# Tuning a minibinder against an Actinomycetota thioesterase

Target thioesterase: MTVLDELTGARHTMTRRLAWHETDAAGHNHFAAAMRWLEEGEHALWRSLGQAAMVGAVPRVHVEADYLGRIFFDDELEVTTGVIRVGRTSASFGTVVRRDGQVVVETRHVVAYAPDPRGGAQPWPEDVRALLETPPATPDAG

Starting binder, 68 residues: MRRRRRILVYSALDLLDAARTNPDFSLTIEPDEDNGGVSRIVITNKDAFDELPDEDDRLLVEIFERAR

The predicted pose of the binder on its target:
Amino acid sequence: MTVLDELTGARHTMTRRLAWHETDAAGHNHFAAAMRWLEEGEHALWRSLGQAAMVGAVPRVHVEADYLGRIFFDDELEVTTGVIRVGRTSASFGTVVRRDGQVVVETRHVVAYAPDPRGGAQPWPEDVRALLETPPATPDAG
Amino acid sequence: MRRRRRILVYSALDLLDAARTNPDFSLTIEPDEDNGGVSRIVITNKDAFDELPDEDDRLLVEIFERAR
Repeated sequence: MTVLDELTGARHTMTRRLAWHETDAAGHNHFAAAMRWLEEGEHALWRSLGQAAMVGAVPRVHVEADYLGRIFFDDELEVTTGVIRVGRTSASFGTVVRRDGQVVVETRHVVAYAPDPRGGAQPWPEDVRALLETPPATPDAG
Repeated sequence: MRRRRRILVYSALDLLDAARTNPDFSLTIEPDEDNGGVSRIVITNKDAFDELPDEDDRLLVEIFERAR
């Protein structure tokens, strides 16, 4: 099962090119670059939901990244980030990075909703939860 | 020495950096046997993870099981 198969709610796709500083001496993507990509994808998702302010309220508590294929400088990448699951005070997201339609990186990560940095995780606001749980619009049955 | 419980980390790169030095975090790196790079990374802020409510713990357990 791929990360795309795990997405249940909101999702967003952005594009970007692999920058020189994201490569290692062998010309591969530096492993830390996937950390930037999952973050950029999540931020783009929040922005697409009208919730850009959430980036300061959702610390990351868990990250997994799988490097499935090579990426080289100036490759054009599609980065899709979406919701896998929404818990009461947490949510998990998946990110798929594709080059020419081939999946080259997959990530899964978990955030806690902690809008007050001195407090613990708190329940999602109902409207935010609803946004996260709403998948892309379904076409009308023809 | 006081543990740094519930250190909140927003940047994914900062999570990686914290996991290198802070025992309250775990870090697993699997090499790419063919290229000398990395095939997989797993990072967890253990204290923050362990203190999530039970419902959220079930969600997070499923993530860990897939990571294996």

The site centred on a target strand running from Val61 to Tyr67, which paired with the binder's strand 2. Beside it lay a helical surface bearing the target's Phe31 and Met35, and target loops around Pro59, Arg88 and Pro117. All structures and outcomes here are unverified predictions from computation, not measurements. Each variant was built on, and compared with, the best design up to that point, called the parent.

## The N-terminal loop and the hydrophobic patch

The mutation p.Leu8Phe was predicted to be tolerated. Leu8 had rested on the target's Pro59 and Pro117; the ring kept Pro59 and traded Pro117 for Val61, Ala114 and Gly120. The wider reach brought no benefit, and Leu8 stayed.

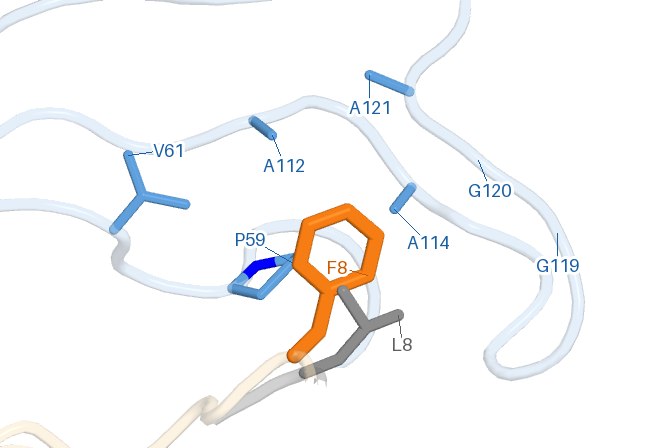
The p.Leu8Phe site near target Pro59, Val61, Ala114 and Gly120, with the old side chain gray, the new one orange and target residues blue. Only one of the repeated predictions is pictured each time, with dashes for its possible hydrogen bonds; the text goes by what most predictions agree on, which may be fewer bonds.

Together, p.Val9Arg, p.Leu15Met and p.Ile41Leu were predicted to be advantageous. Arg9 gave up valine's backbone hydrogen bond with the target's Arg60, but bonded to the backbone of its Gly56 and Ala114. In helix 1, Met15 extended leucine's contact with target Val63 to Arg60 and Val61. On strand 2, Leu41 kept the target's Phe31, Tyr67 and Ala65 and added Met35. Fuller hydrophobic packing may have helped, though no single mutation could be credited. This variant became the parent.

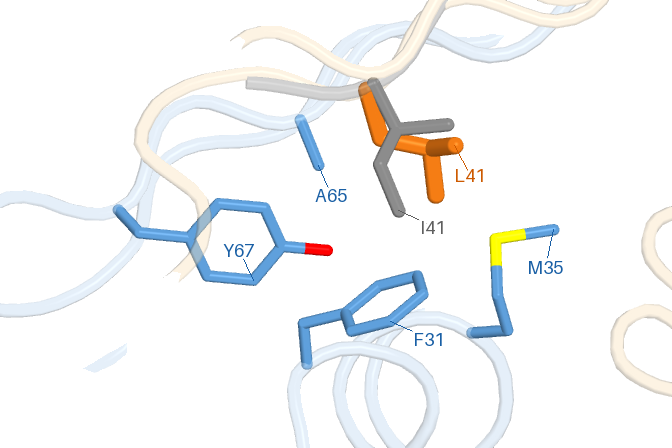
The p.Ile41Leu site with target Phe31, Met35, Ala65 and Tyr67.

Predictions rated p.Arg9Trp as neutral. Tryptophan lost arginine's contacts but restored the backbone bond with target Arg60, while binder Leu8 settled back onto the target's prolines. The loop apparently had comparable alternative arrangements. Arg9 was retained.

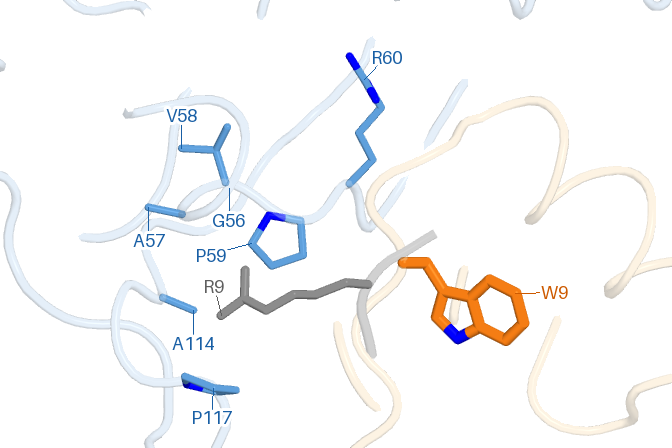
The p.Arg9Trp site with target Gly56, Pro59, Arg60, Ala114 and Pro117.

## The paired strand and the approach to helix 3

The combination of p.Ser39Leu, p.Asp56His and p.Asp57Leu was predicted to be severely damaging, and was discarded. No reliable bound arrangement emerged, so new contacts could not be read. In the parent, Ser39 had paired with the backbone of target Tyr67, Asp56 had only grazed the target, and Asp57 had hydrogen-bonded to its Arg88, Thr89 and Ser90. Leucine's side chain cannot make such bonds, a plausible but unisolated cause.

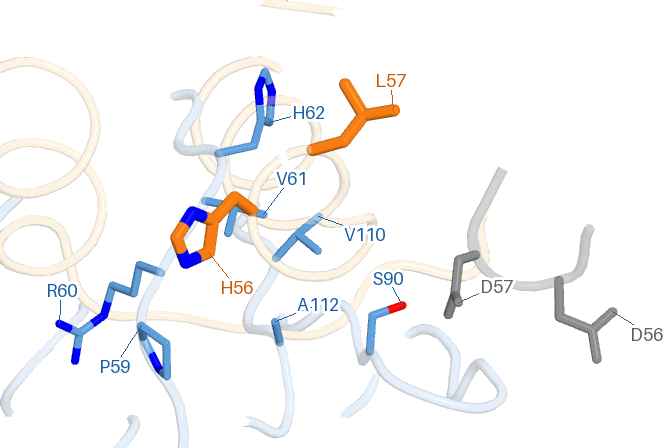
The p.Asp57Leu and p.Asp56His sites, laid onto the parent's pose, with target Arg60, His62, Ser90 and Val110.

A variant carrying p.Val42Met, p.Phe49Leu and p.Leu60Trp was predicted to be tolerated. Met42 lay against target Glu64 as valine had, and Leu49 in helix 2 firmed up a marginal contact with target Val61. Trp60 in helix 3 kept the target's Arg85 but lost Ser90 and Val110. Gains and losses may have cancelled, and the parent stood.

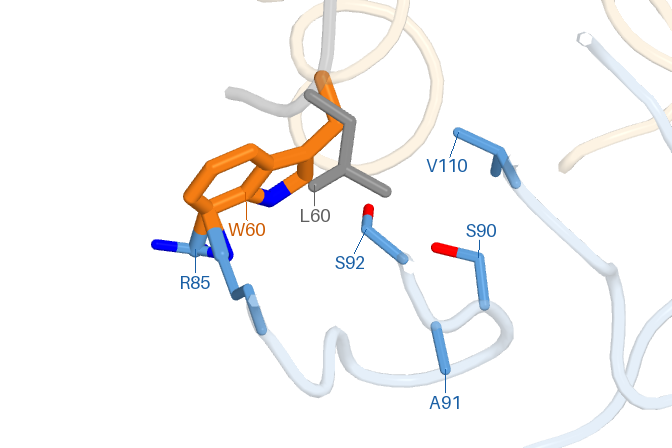
The p.Leu60Trp site with target Arg85, Ser90 and Val110.

No clear change was predicted for p.Leu8Arg, p.Asp56Glu and p.Asp57Glu together. Residue 8 only brushed target Pro59, before and after. Glu57 lost steady contact, but Glu56 took over hydrogen bonds to the target's Arg88 and Thr89 backbone and to Ser90. A well-placed carboxylate from either position thus seemed able to serve this loop. These mutations were not kept.

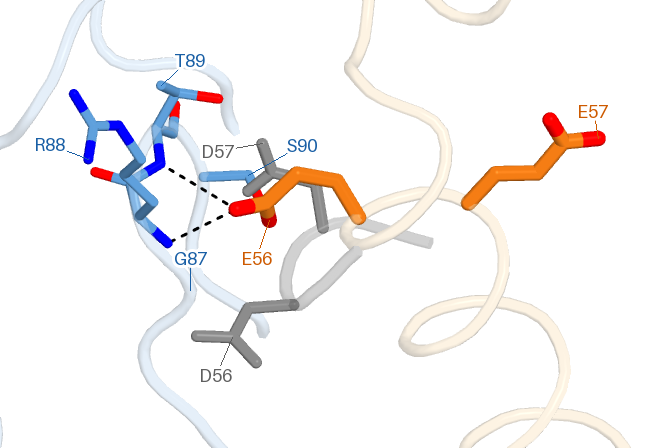
The p.Asp57Glu and p.Asp56Glu sites, with the parent laid onto the new pose, beside target Gly87, Arg88, Thr89 and Ser90.

On strand 2, p.Arg40Phe was predicted to be damaging and was dropped. Arginine had formed salt bridges with the target's Glu64 and Asp66, whereas phenylalanine merely leaned on Asp66. This acidic face probably needed a positive partner.

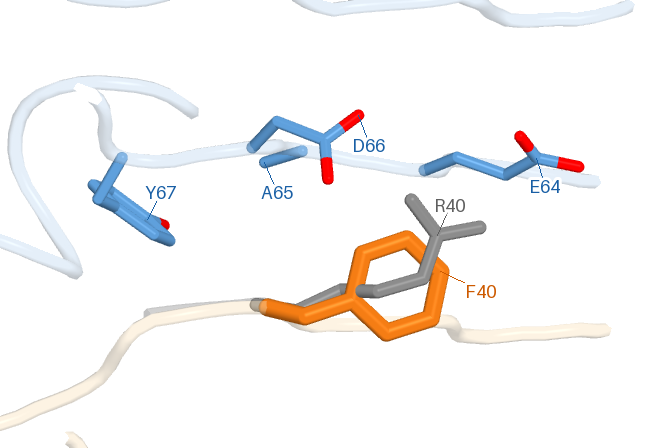
The p.Arg40Phe site with target Glu64 and Asp66.

## Helix 3 and the loop leading into it

The p.Leu60Phe variant was predicted to be tolerated, leaving the parent unchanged. The ring preserved leucine's contacts with target Arg85, Ser90 and Val110 and added Gly87, Ala91 and Ser92. As with tryptophan, there appeared to be room for bulk but no reward for it.

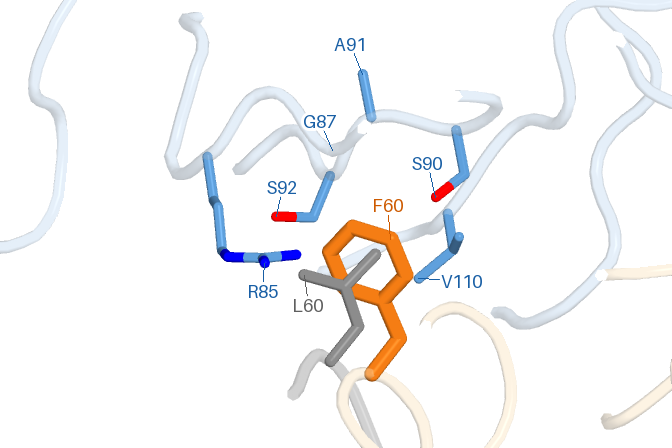
The p.Leu60Phe site with target Arg85, Gly87, Ser90, Ala91, Ser92 and Val110.

One position earlier, p.Leu59Ile was predicted to be advantageous. Leucine had scarcely reached the target's Arg85, while isoleucine packed against Arg85, Ala91 and Val110. The two side chains are isomers, so shape was the likely reason: branching nearer the backbone seemed to suit this surface. This variant became the parent.

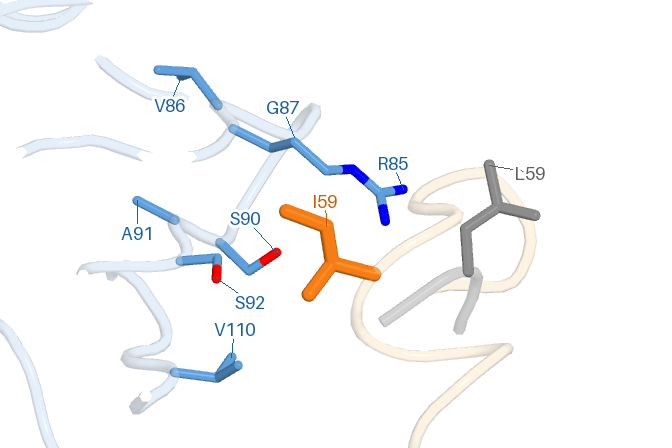
The p.Leu59Ile site, with the previous parent laid onto the new pose, beside target Arg85, Ala91 and Val110.

In the preceding loop, p.Asp56Gly was predicted to be damaging and was not adopted. Neither residue made more than a glancing contact with the target. However, binder Asp54 lost its salt bridge to target Arg88, and binder Asp57 lost its bond to that residue's backbone. Glycine's flexibility may have unsettled the loop that positioned them.

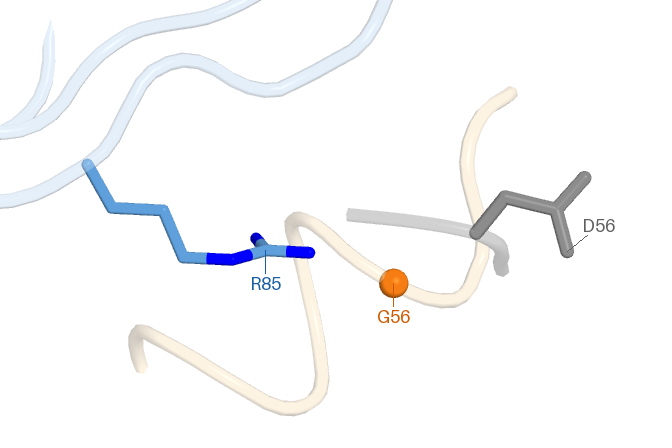
The p.Asp56Gly site, with the parent laid onto the new pose, near target Arg85.

## The central strand and its flanking contacts

Combining p.Arg9Ile, p.Arg40Tyr and p.Ile63Phe was predicted to be strongly damaging, so the parent remained. Ile9 reverted to the backbone bond with target Arg60, as the tolerated tryptophan had. Tyr40 lost the salt bridges to target Glu64 and Asp66, and Phe63 lost isoleucine's packing on target His62 and Val110. The earlier phenylalanine result cast suspicion on position 40, but each mutation's share was unresolved.

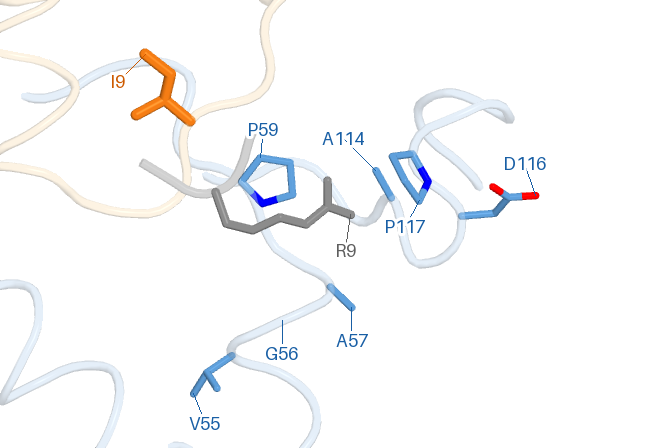
The p.Arg9Ile site with target Gly56, Pro59, Ala114 and Pro117.

For p.Asp57Phe, the predicted effect was damaging. The ring found no stable contact in place of aspartate's hydrogen bonds to target Arg88, Thr89 and Ser90. Binder Asp56 picked up backbone bonds there, but Asp54 lost its salt bridge to target Arg88. The shorter aspartate at 56 apparently compensated less well than glutamate had, and Asp57 stayed.

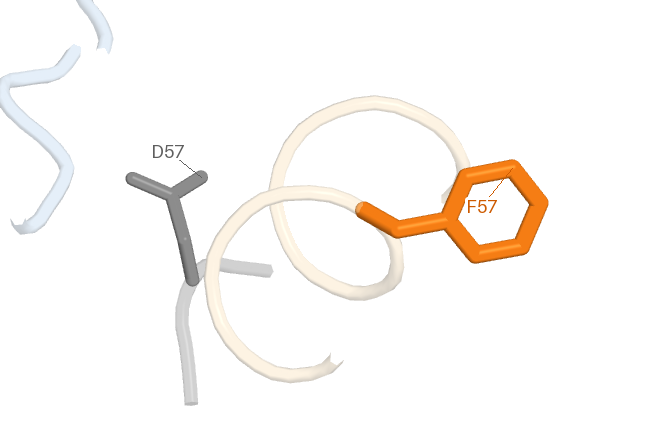
The p.Asp57Phe site, with the parent laid onto the new pose and no target residue near enough to draw.

The set p.Met15Arg, p.Asp56Gly and p.Leu60Ala was predicted to be severely damaging and was set aside. None of the new residues held steady contact. Met15's packing on target Arg60, Val61 and Val63 vanished, as did Leu60's on target Ser90. Gly56 had already been unfavorable alone; placing a charge by the valines and shrinking residue 60 may have added to the cost.

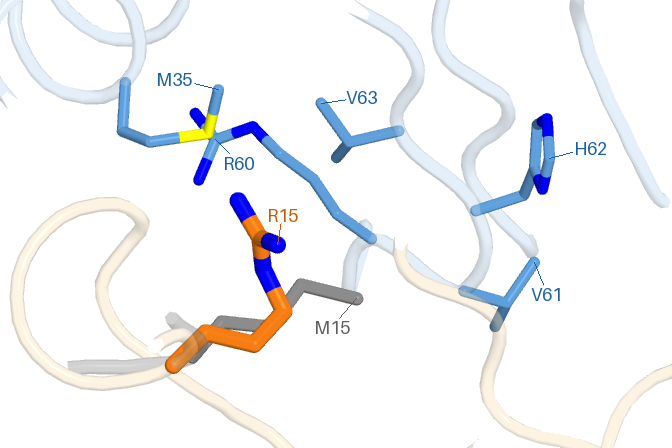
The p.Met15Arg site with target Met35, Arg60, Val61 and Val63.

By itself, p.Leu41Glu was predicted to be highly damaging. Glutamate kept the backbone pairing with target Ala65, touched Phe31 and hydrogen-bonded to Tyr67, but lost leucine's packing on Met35. The new bond probably could not repay the cost of burying a charge among the target's hydrophobic side chains. Leu41 was retained.

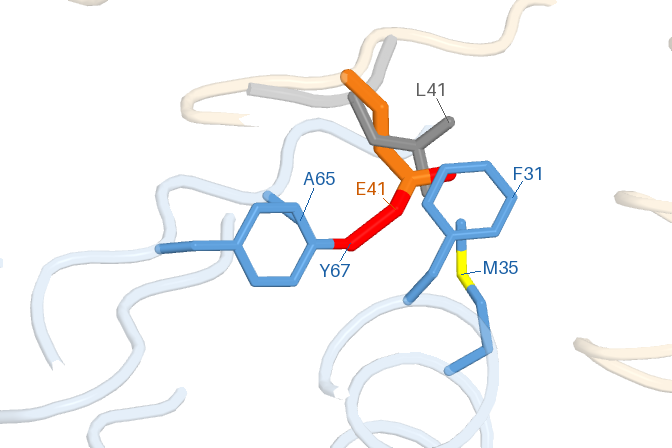
The p.Leu41Glu site with target Phe31, Met35, Ala65 and Tyr67.

Farther along strand 2, p.Ile43Val was predicted to be tolerated. Valine kept the backbone pairing with target Val63 but lost the contact with Met35 and a hydrogen bond to His62. Those interactions seemed dispensable here, though with nothing gained, Ile43 stayed.

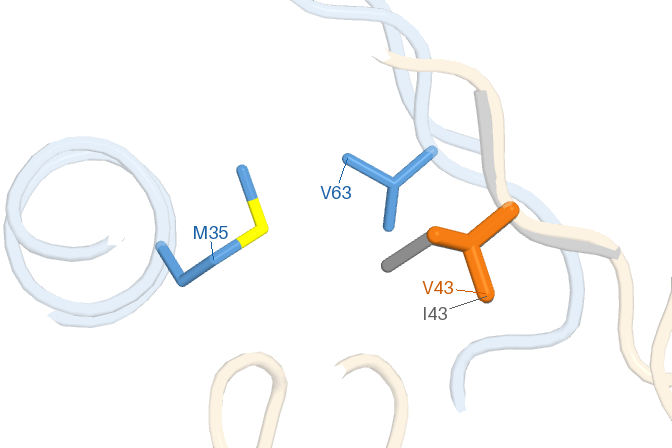
The p.Ile43Val site with target Met35 and Val63.

In the N-terminal loop, p.Arg6Tyr was predicted to be damaging and was not carried forward. Arginine had packed on the target's Pro117 and Arg118. Tyrosine kept only Arg118, and binder Arg9 lost its bond to the backbone of target Gly56. The loop may have been seated less well, although these small shifts did not fully explain the result.

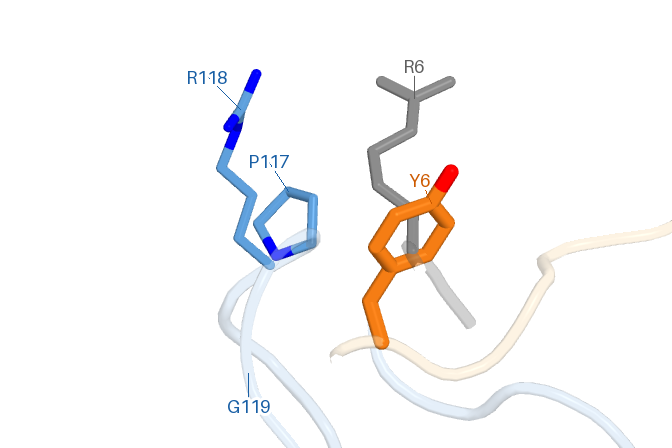
The p.Arg6Tyr site with target Pro117, Arg118 and Gly119.

## The interface as a whole

The best design carried p.Val9Arg, p.Leu15Met, p.Ile41Leu and p.Leu59Ile. It was predicted to improve on the start, with a confidently modelled interface.

Final binder: MRRRRRILRYSALDMLDAARTNPDFSLTIEPDEDNGGVSRLVITNKDAFDELPDEDDRILVEIFERAR

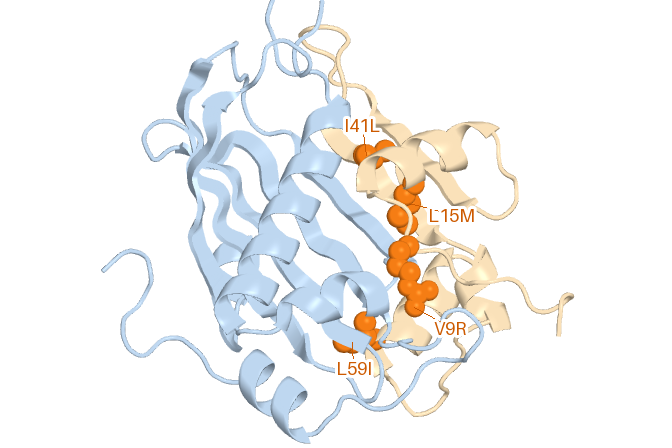
The final complex, with the target pale blue, the binder pale orange and side chains differing from the start shown as orange spheres.

The predictions favored a binder strand, residues 39 to 45, paired along the target's Val61 to Tyr67. On it, binder position 40 wanted a positive side chain for target Glu64 and Asp66, and position 41 a hydrophobic one beside target Phe31 and Met35. Nonpolar residues at binder positions 15 and 63 accompanied the better designs, though neither was tested alone.

On the flanks, the predictions favored isoleucine at binder position 59 against target Ala91 and Val110, an acidic binder loop hydrogen-bonding to target Arg88 through Ser90, and arginine over tyrosine at binder position 6. Binder positions 8, 9, 42, 43 and 60 accepted some substitution, but extra bulk earned nothing. The changes to avoid were a negative charge at 41, glycine at 56, and aromatic rings in place of the binder's Arg40 or Asp57.